# Tuning a minibinder against an IrrE N-terminal-like protein

The starting design is a helical minibinder of 92 residues that settles into no reliable pose on its target, an IrrE N-terminal-like domain-containing protein from Candidatus Saccharibacteria. All structures here are computed, and every statement about binding comes from assessing those models, not from measurement.

Target sequence: MTSLIDRLRHDYPQFVFCPGQTAHWAPDGRTIYYDRDDLTTLHELGHALLGHDTYRQDAELLQIERQAWLKAQQIAPHYGLSISDEVIEQALDSYRDWLHARSICPKCGQTGWQSRVDLTYTCPNCGSHWTANSAKRTTLRRYLVNRSKDQ

Starting binder sequence: NEALEELIEIVKELKDNLDDKQRAIELFEKFKELKDKVSISEETKNAVDFASDLFDSGIAFGDFAYFAYKFGSREVLRQLLKLLEKELEEQQ

The predicted pose of the binder on its target:
Amino acid sequence: MTSLIDRLRHDYPQFVFCPGQTAHWAPDGRTIYYDRDDLTTLHELGHALLGHDTYRQDAELLQIERQAWLKAQQIAPHYGLSISDEVIEQALDSYRDWLHARSICPKCGQTGWQSRVDLTYTCPNCGSHWTANSAKRTTLRRYLVNRSKDQ
Amino acid sequence: NEALEELIEIVKELKDNLDDKQRAIELFEKFKELKDKVSISEETKNAVDFASDLFDSGIAFGDFAYFAYKFGSREVLRQLLKLLEKELEEQQ
């Protein structure tokens, strides 16, 4: 029986497939790092096929991850696999929790929103501005900023 | 501004119908249609765009009531509504 990776290498010769500690897509080398989870491997192929690279706004990451899962779901039957909507929802929940935690005003606790222009969060209740540290799965830190809206 | 009044009504209905998946999807599609037709401040547009991106990610798979609970979606809509109503008041 031919492995999933062997089949993917044959079907997608434009990509490099390497084993990795964690599954991820590395666009600079067109490299899919795979782990032992076939569904996660297809997810990273989804990023590759959609040409995902970087993002700026935190909510864009959620869209990028959703798009990759939908692509993987479309592809999976060709390889005798299936990805249920429940699997996708469970995978996206951690990104939703991550985004929500970053959007909570560190001063008053109300939900804010992030500007697409300068990437700062603003609280509509108290007017605070903040940024959040990068990367999903690190300890969240918010940094209040001193900002003039007019200049 | 007729489009802004219509958007406000859509946001009110969406906030109150998050536990009705089909109705919430219909309302969000109207929200997306209207959001680009309104004349609003940059601050309010950032809130509208953030909400739009958030709900786009949730709708395709949604147990929408669970999504609303887990993510604080009702609070996002409540804050957006305050901003939109302030925009309307200032335009009158």
């Amino acid at each position: 029986m031919t492995s999933l990776i062997d089949r993917l290498r044959h079907d997608y010769p434009q990509f490099v497939f390497c084993p990795g500690q964690t599954a991820h897509w590395a666009p600079d080398g067109r490299t899919i790092y795979y782990d032992r989870d076939d569904l996660t491997t297809l997810h990273e192929l989804g990023h590759a096929l959609l040409g995902h690279d970087t993002y700026r706004q935190d909510a864009e990451l959620l869209q990028i991850e959703r798009q990759a899962w939908l692509k993987a779901q479309q592809i999976a039957p060709h390889y005798g696999l299936s990805i249920s909507d429940e699997v996708i929802e469970q995978a996206l929940d951690s990104y939703r929790d991550w985004l929500h935690a970053r959007s909570i005003c560190p001063k008053c606790g109300q939900t804010g929103w992030q500007s697409r222009v300068d990437l700062t969060y603003t609280c509509p209740n108290c007017g605070s501005h903040w940024t959040a540290n990068s990367a999903k799965r690190t300890t969240l830190r918010r940094y209040l900023v001193n900002r003039s809206k007019d200049q | 501004n007729e489009a802004l009044e219509e958007l406000i009504e859509i946001v009110k209905e969406l906030k109150d119908n998050l536990d009705d998946k089909q109705r919430a999807i219909e309302l969000f599609e109207k929200f997306k249609e209207l959001k680009d037709k309104v004349s609003i401040s940059e601050e309010t547009k950032n809130a509208v765009d953030f909400a739009s991106d958030l709900f786009d990610s949730g709708i395709a798979f949604g147990d929408f009531a669970y999504f609303a609970y887990k993510f604080g979606s009702r609070e996002v809509l409540r804050q957006l509504l305050k901003l939109l109503e302030k925009e309307l008041e200032e335009q009158q």

Each mutant is made from the best design so far and compared with it. Substitutions are always in the binder.

## 1. Mutant S57E

What does a negative charge do at Ser57, in the binder's third helix? S57E is predicted to weaken binding. Neither version docks reliably, so contacts cannot explain the loss. Serine stays.

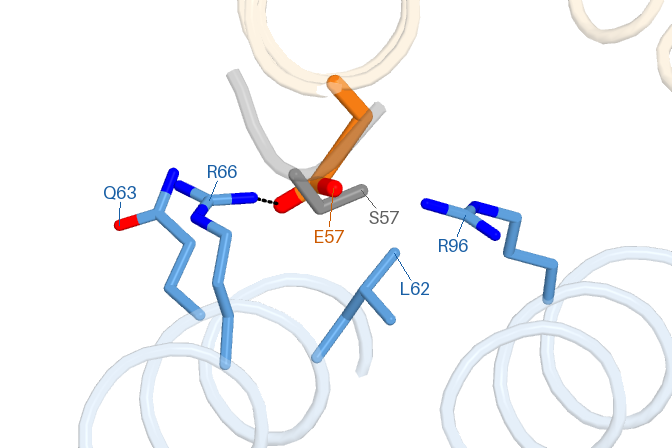
S57E near target Leu62, Gln63, Arg66 and Arg96, with the old side chain gray, the new one orange and target residues blue. Throughout, dashed lines are the polar contacts of just the one model drawn; only those that persist from model to model count as bonds in the text.

## 2. Mutant L54D

How does aspartate compare with Leu54, in the same helix? L54D diminishes predicted binding and is dropped. Both poses are uncertain, but aspartate is a poor helix former and costly to bury, so the binder's own structure may suffer.

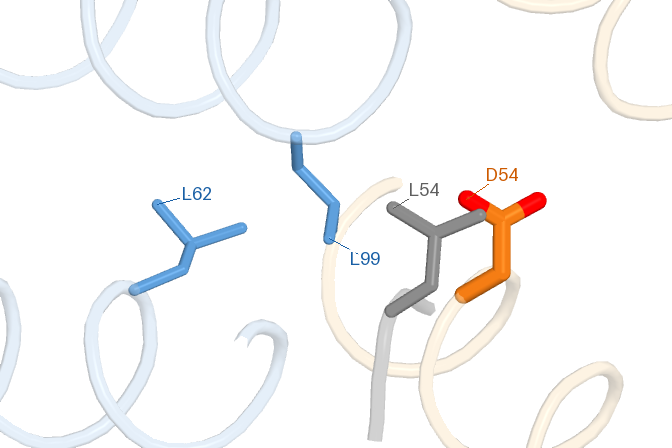
L54D near target Leu62 and Leu99.

## 3. Mutant Y66K

What follows if the binder's loop residue Tyr66 becomes lysine? Y66K leaves predicted binding about the same. The tyrosine version has no dependable pose, and the flexible lysine finds no lasting partner on the target. Tyrosine is retained.

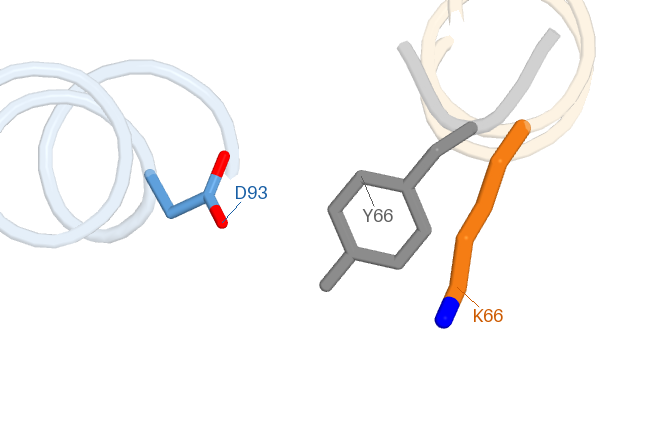
Y66K near target Asp93.

## 4. Mutant F50W

How does a larger aromatic fare at Phe50, in the third helix? F50W makes little difference to predicted binding and is not kept. With both versions docking uncertainly, the models cannot show how either ring meets the target.

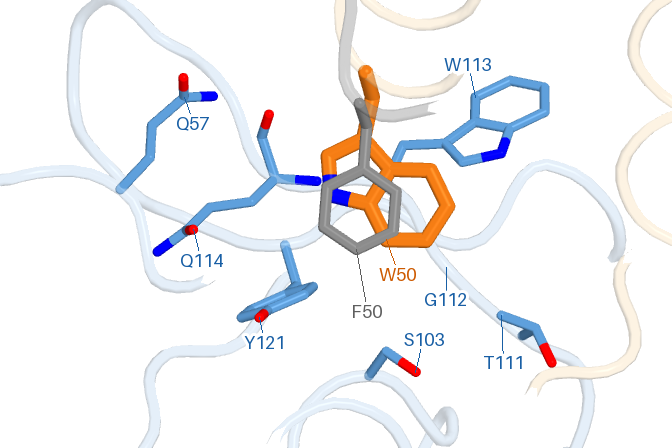
F50W near target Thr111, Gly112, Trp113 and Gln114.

## 5. Mutant E43R

What does reversing the charge of Glu43, earlier in that helix, do? Predicted binding is essentially unchanged by E43R. One long polar side chain replaces another, and neither gives a settled pose. The starting design remains the best design so far.

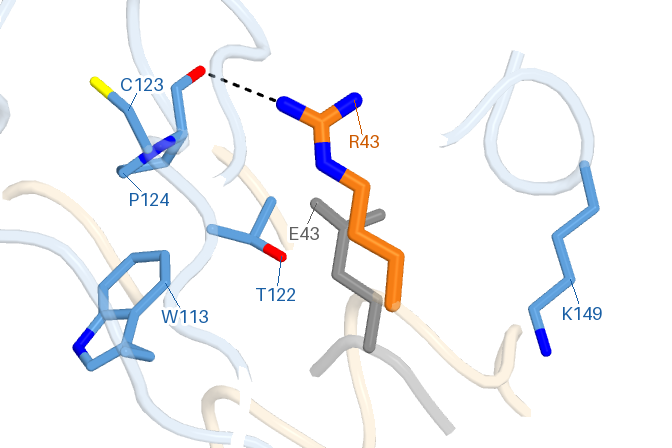
E43R near target Trp113, Thr122 and Pro124.

## 6. Mutant G72F

What happens when Gly72, in the binder's fourth helix, becomes phenylalanine? G72F is predicted to strengthen binding, and this mutant becomes the best design so far. The binder now takes a defined pose, yet Phe72 has no consistent contact with the target, so direct packing does not explain the gain. Replacing a flexible glycine may steady the helix.

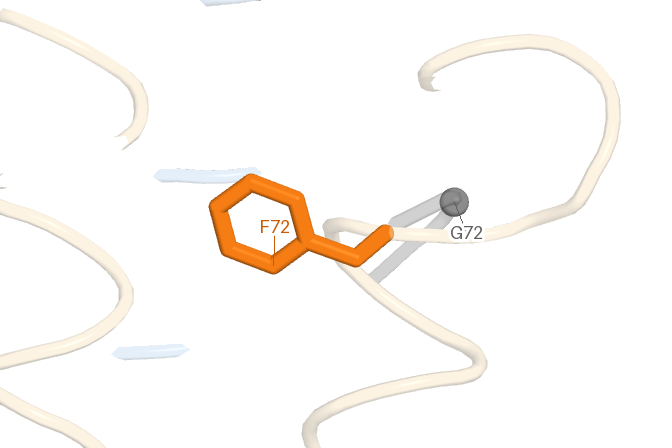
G72F, with the old binder laid onto the new pose and no target residue close enough to be drawn.

## 7. Mutant F61Q

How does polar glutamine compare with Phe61, in the binder's loop? F61Q has little effect on predicted binding and is set aside. Phe61 rests against target Arg66, Leu70, Ile88 and Glu89, whereas glutamine only grazes Glu89.

Elsewhere, binder Phe67 leaves target Arg96, while binder Ala65, Tyr69 and Phe72 settle against target Glu89, Arg96 and Ser103, respectively. This rearrangement may offset the loss of the ring.

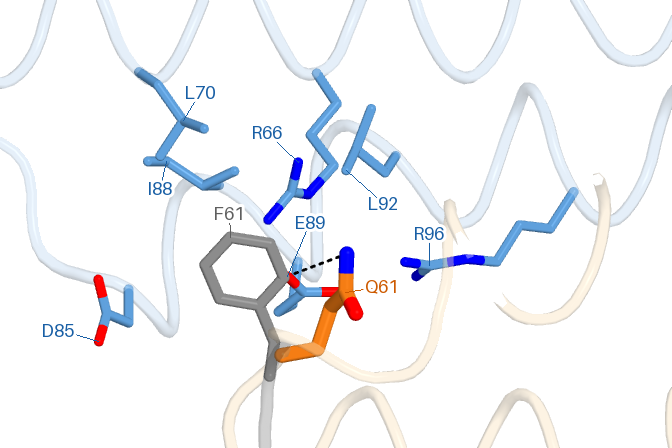
F61Q near target Arg66, Leu70, Ile88 and Glu89.

## 8. Mutant F50L

What does leucine do in place of the binder's Phe50? F50L is predicted to diminish binding. The phenylalanine lies against Trp113 and Gln114 on a target strand, and with leucine the pose becomes uncertain. A broad, flat ring probably covers this surface better than a branched chain, which also fits the earlier tolerance of tryptophan. Phe50 stays.

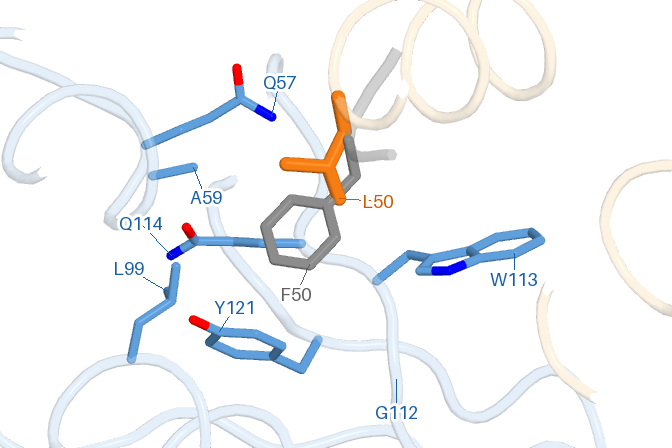
F50L near target Leu99, Trp113 and Gln114.

## 9. Mutant A47E

What if Ala47, a helical turn before Phe50, becomes glutamate? A47E is predicted to weaken binding sharply and is discarded. Alanine's methyl group sits against target Trp113, while the mutant has no reliable pose. A longer, charged side chain probably has neither room nor a suitable partner beside that ring.

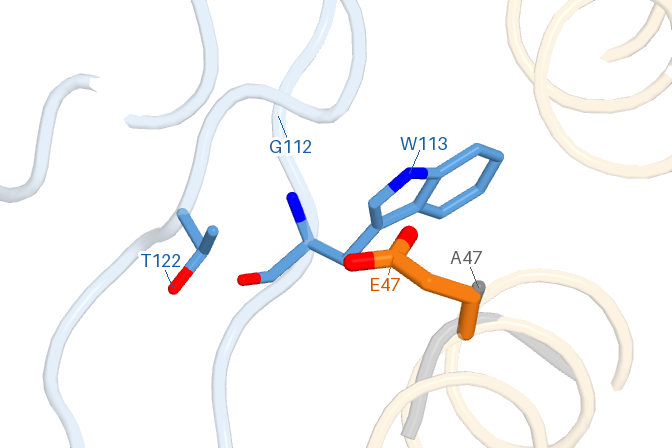
A47E near target Gly112, Trp113 and Thr122, with the mutant laid onto the earlier design's pose.

## 10. Mutant A47G

What if the same alanine becomes glycine? A47G is predicted to boost binding greatly, making this the best design so far, with G72F carried along. Alanine presses against target Trp113, but glycine just brushes it. Binder Tyr69 takes over from Phe67 at target Arg96, and binder Phe72 and Glu75 now meet target Ser103 and Thr111, respectively.

Together with the glutamate result, this suggests that space at position 47 is very tight. Removing even a methyl group may let the binder seat better, outweighing glycine's usual cost in a helix.

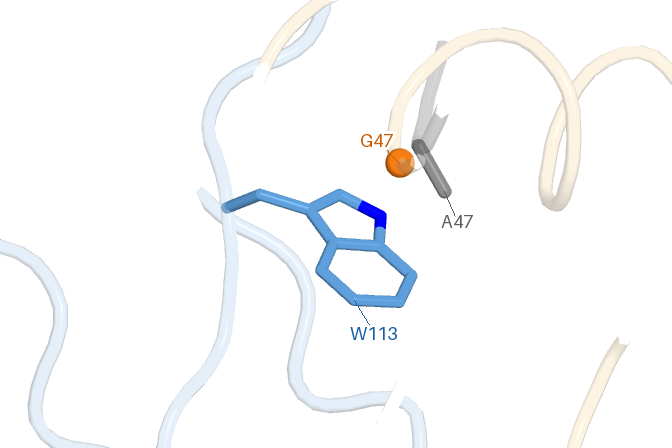
A47G near target Trp113.

## 11. Mutant K82E

How does a charge reversal fare at Lys82, in the fourth helix? Predicted binding weakens with K82E, so lysine stays. It lightly touches target Asn125, whereas glutamate holds no lasting contact, and binder Phe64 comes to rest on target Glu89. These small changes explain little, though extra negative charge may be unwelcome on an already acidic binder.

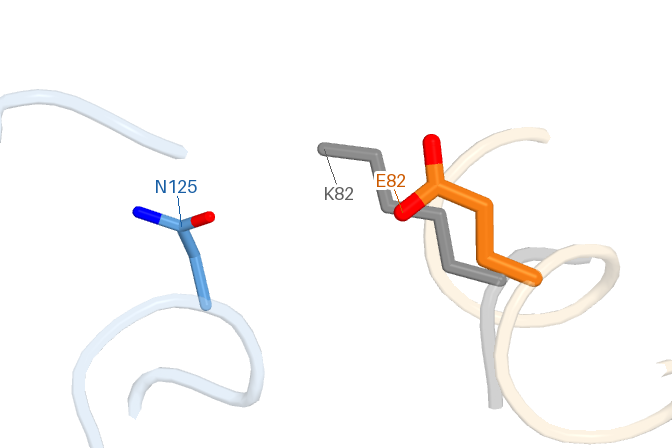
K82E near target Asn125.

## 12. Mutant E42M

What does nonpolar methionine do at Glu42, early in the third helix? E42M is predicted to diminish binding and is not adopted. Glutamate skims target Val117, and methionine finds no stable partner.

Binder Ala60 gains contact with target Arg66, but binder Tyr69, Phe72 and Glu75 lose their respective contacts with target Arg96, Ser103 and Thr111. The cost may therefore come from a shift of the fourth helix, well away from the substitution.

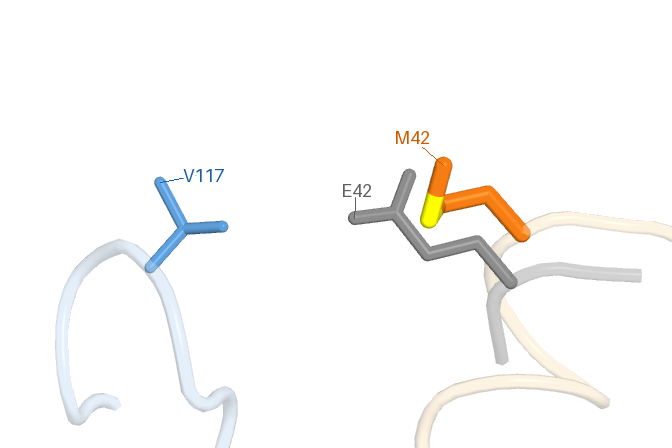
E42M near target Val117.

## 13. Mutant L80F

How does an aromatic ring compare with Leu80, in the fourth helix? L80F brings a large drop in predicted binding and is rejected. Leucine nestles against target Trp113, and with phenylalanine the binder no longer docks reliably. As at position 47, the likely trouble is added bulk beside the tryptophan.

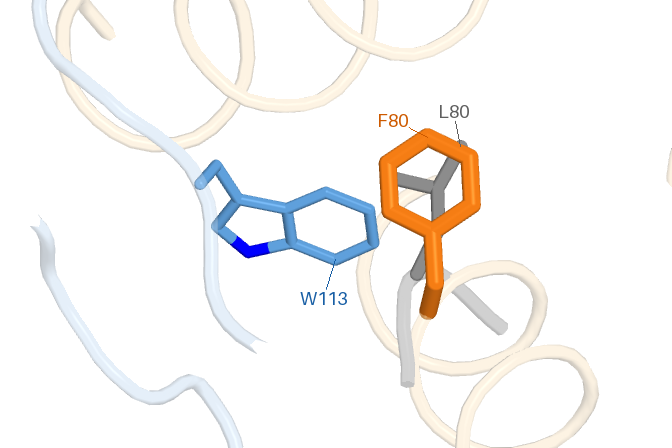
L80F near target Trp113.

## 14. Mutant E43L

What happens when the binder's Glu43 becomes leucine? E43L is predicted to weaken binding severely, so glutamate remains. It makes only glancing contact with target Trp113, Thr122 and Pro124, yet the mutant loses its defined pose.

Such light contacts do not explain so large an effect. The position may prefer a long, polar side chain of either charge, although arginine was tried only in the uncertainly docked starting design.

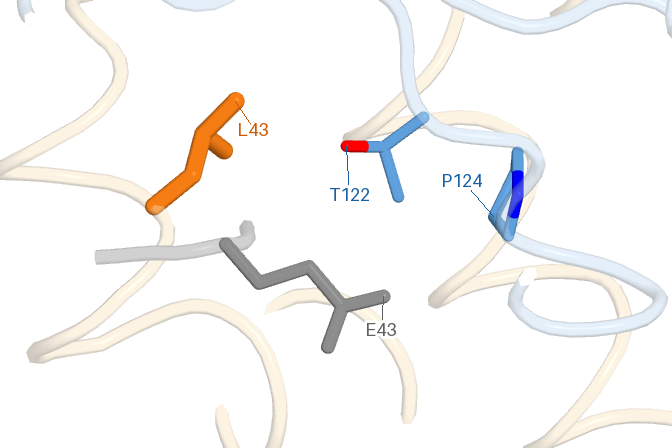
E43L near target Thr122 and Pro124, with the mutant laid onto the earlier design's pose.

## 15. Mutant E75R

What does arginine do in place of Glu75, in the fourth helix? With E75R, predicted binding holds roughly level. Both side chains lie against target Thr111, and arginine adds hydrogen bonds to that residue and to the backbone of target Gly109.

However, binder Arg78 loses its hydrogen bond to target Gln110, and binder Phe50 parts from target Gln114. The gains and losses appear to cancel, and glutamate is kept.

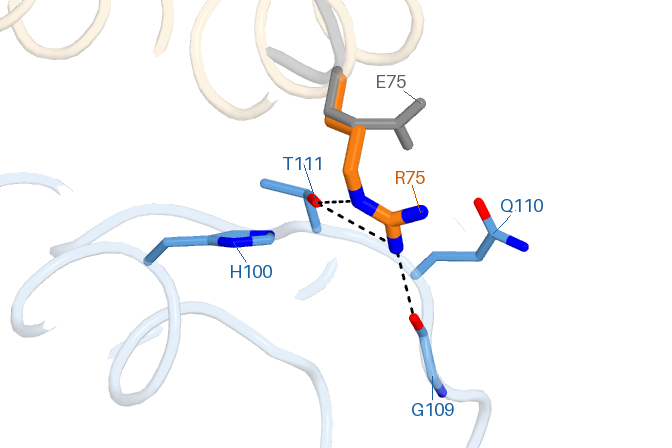
E75R near target Gly109, Gln110 and Thr111.

## 16. Mutant D56W

How does tryptophan fare at Asp56, near the end of the third helix? D56W diminishes predicted binding and goes no further. The backbone of Asp56 hydrogen-bonds to target Gln63, while tryptophan merely grazes that residue.

Binder Glu43 gains a backbone hydrogen bond to target Trp113, but binder Lys35 approaches target Arg116, bringing positive charges together. The bulky ring may nudge the helix out of place, which would explain how a side-chain substitution breaks a backbone bond.

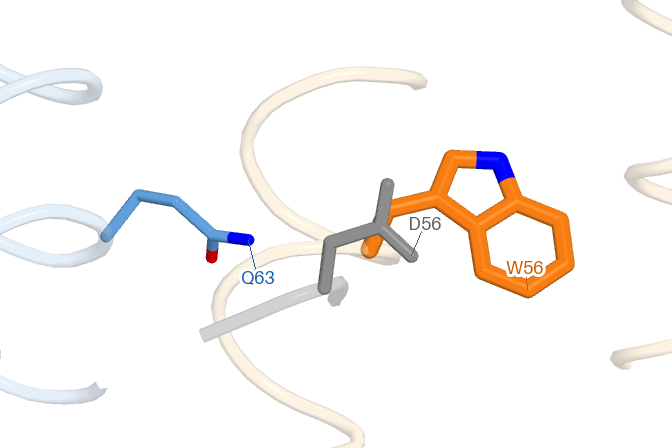
D56W near target Gln63.

## 17. Mutant F50L

What does leucine do at position 50 now that the binder carries Gly47? Here F50L is predicted to diminish binding greatly. Phe50 lies against target Leu99 as well as Trp113 and Gln114, and leucine again leaves the pose uncertain. The ring's wider reach in this design may explain the heavier penalty. Phenylalanine is retained.

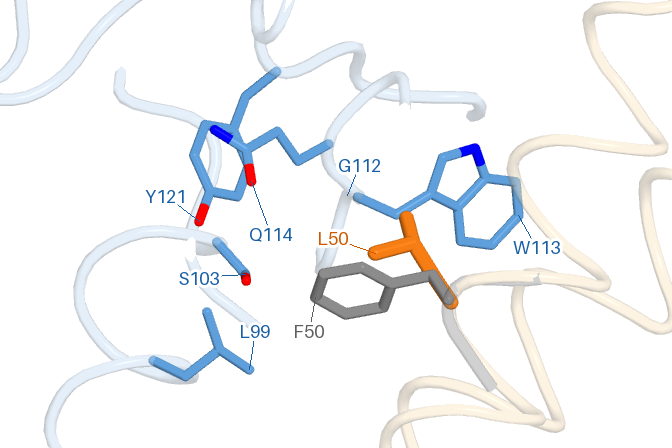
F50L near target Leu99, Trp113 and Gln114, with the mutant laid onto the earlier design's pose.

## 18. Mutant D53W

What if Asp53, in the third helix, becomes tryptophan? D53W is predicted to weaken binding and is not kept. Aspartate touches target Ala59 and forms a salt bridge with target Arg116. Tryptophan spreads over target Gln57, Ala59 and Glu60 but cannot pair with that charge.

Target Arg116 instead has binder Lys45, a like charge, nearby, and its backbone hydrogen-bonds to binder Asn46. Binder Phe50 trades target Gln114 for Ala59, and binder Phe71 leaves target His100. The added packing apparently fails to repay these losses.

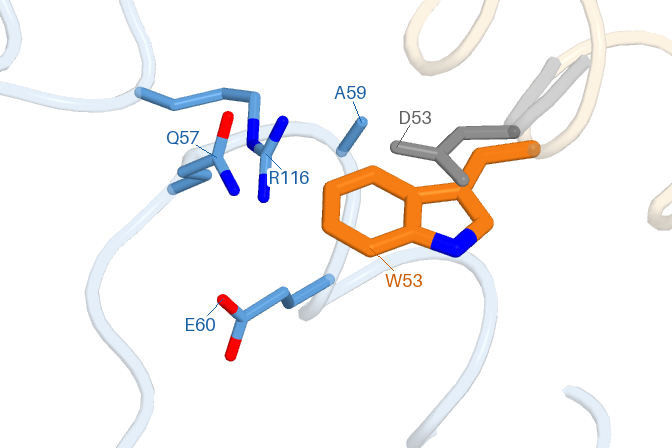
D53W near target Gln57, Ala59, Glu60 and Arg116.

## What this target wants from a binder

The best design overall carries G72F and A47G. It is predicted to bind far more strongly than the starting design, with a well-defined modelled interface.

Final binder sequence: NEALEELIEIVKELKDNLDDKQRAIELFEKFKELKDKVSISEETKNGVDFASDLFDSGIAFGDFAYFAYKFFSREVLRQLLKLLEKELEEQQ

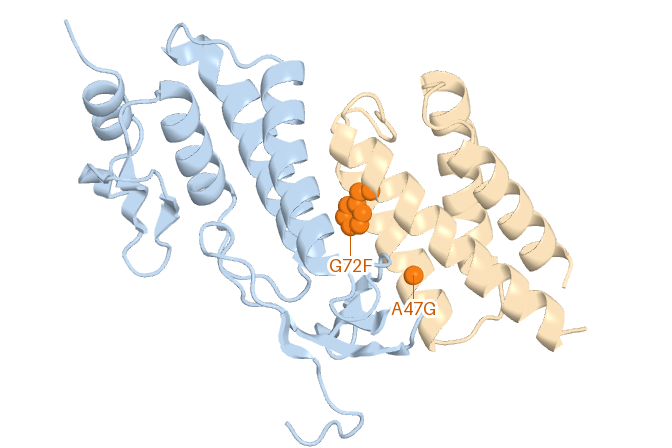
The whole final complex, with the target pale blue, the binder pale orange and the side chains that differ from the start as orange spheres.

The predictions favor a close fit around target Trp113. That means glycine at binder position 47, an aromatic ring at 50 and leucine rather than phenylalanine at 80. Binder Gln79 and Leu83 complete this patch, each touching target Trp113 and Pro124.

Along the fourth helix, the models favor phenylalanine over glycine at 72, where the ring ends up against target Leu99, His100, Ser103 and Thr111. Binder Phe71 also meets target His100, and the backbones of binder Ala68 and Tyr69 hydrogen-bond to target Asp93. In the loop, binder Ile59 covers target Arg66, Leu70, Ile88 and Glu89, the patch Phe61 occupied earlier. Of these residues, only Phe72 was tested by substitution.

Short polar side chains appear to suit the third helix's other contacts. Binder Asp49 and Asp53 form salt bridges with target Arg116, binder Asp56 bonds through its backbone to target Gln63, and binder Ser57 hydrogen-bonds to target Arg96. Position 75 accepts either glutamate or arginine.

The predictions argue against added bulk beside target Trp113, tryptophan at binder positions 53 or 56, nonpolar replacements for Glu42 or Glu43, and new acidic side chains at 54, 57 or 82.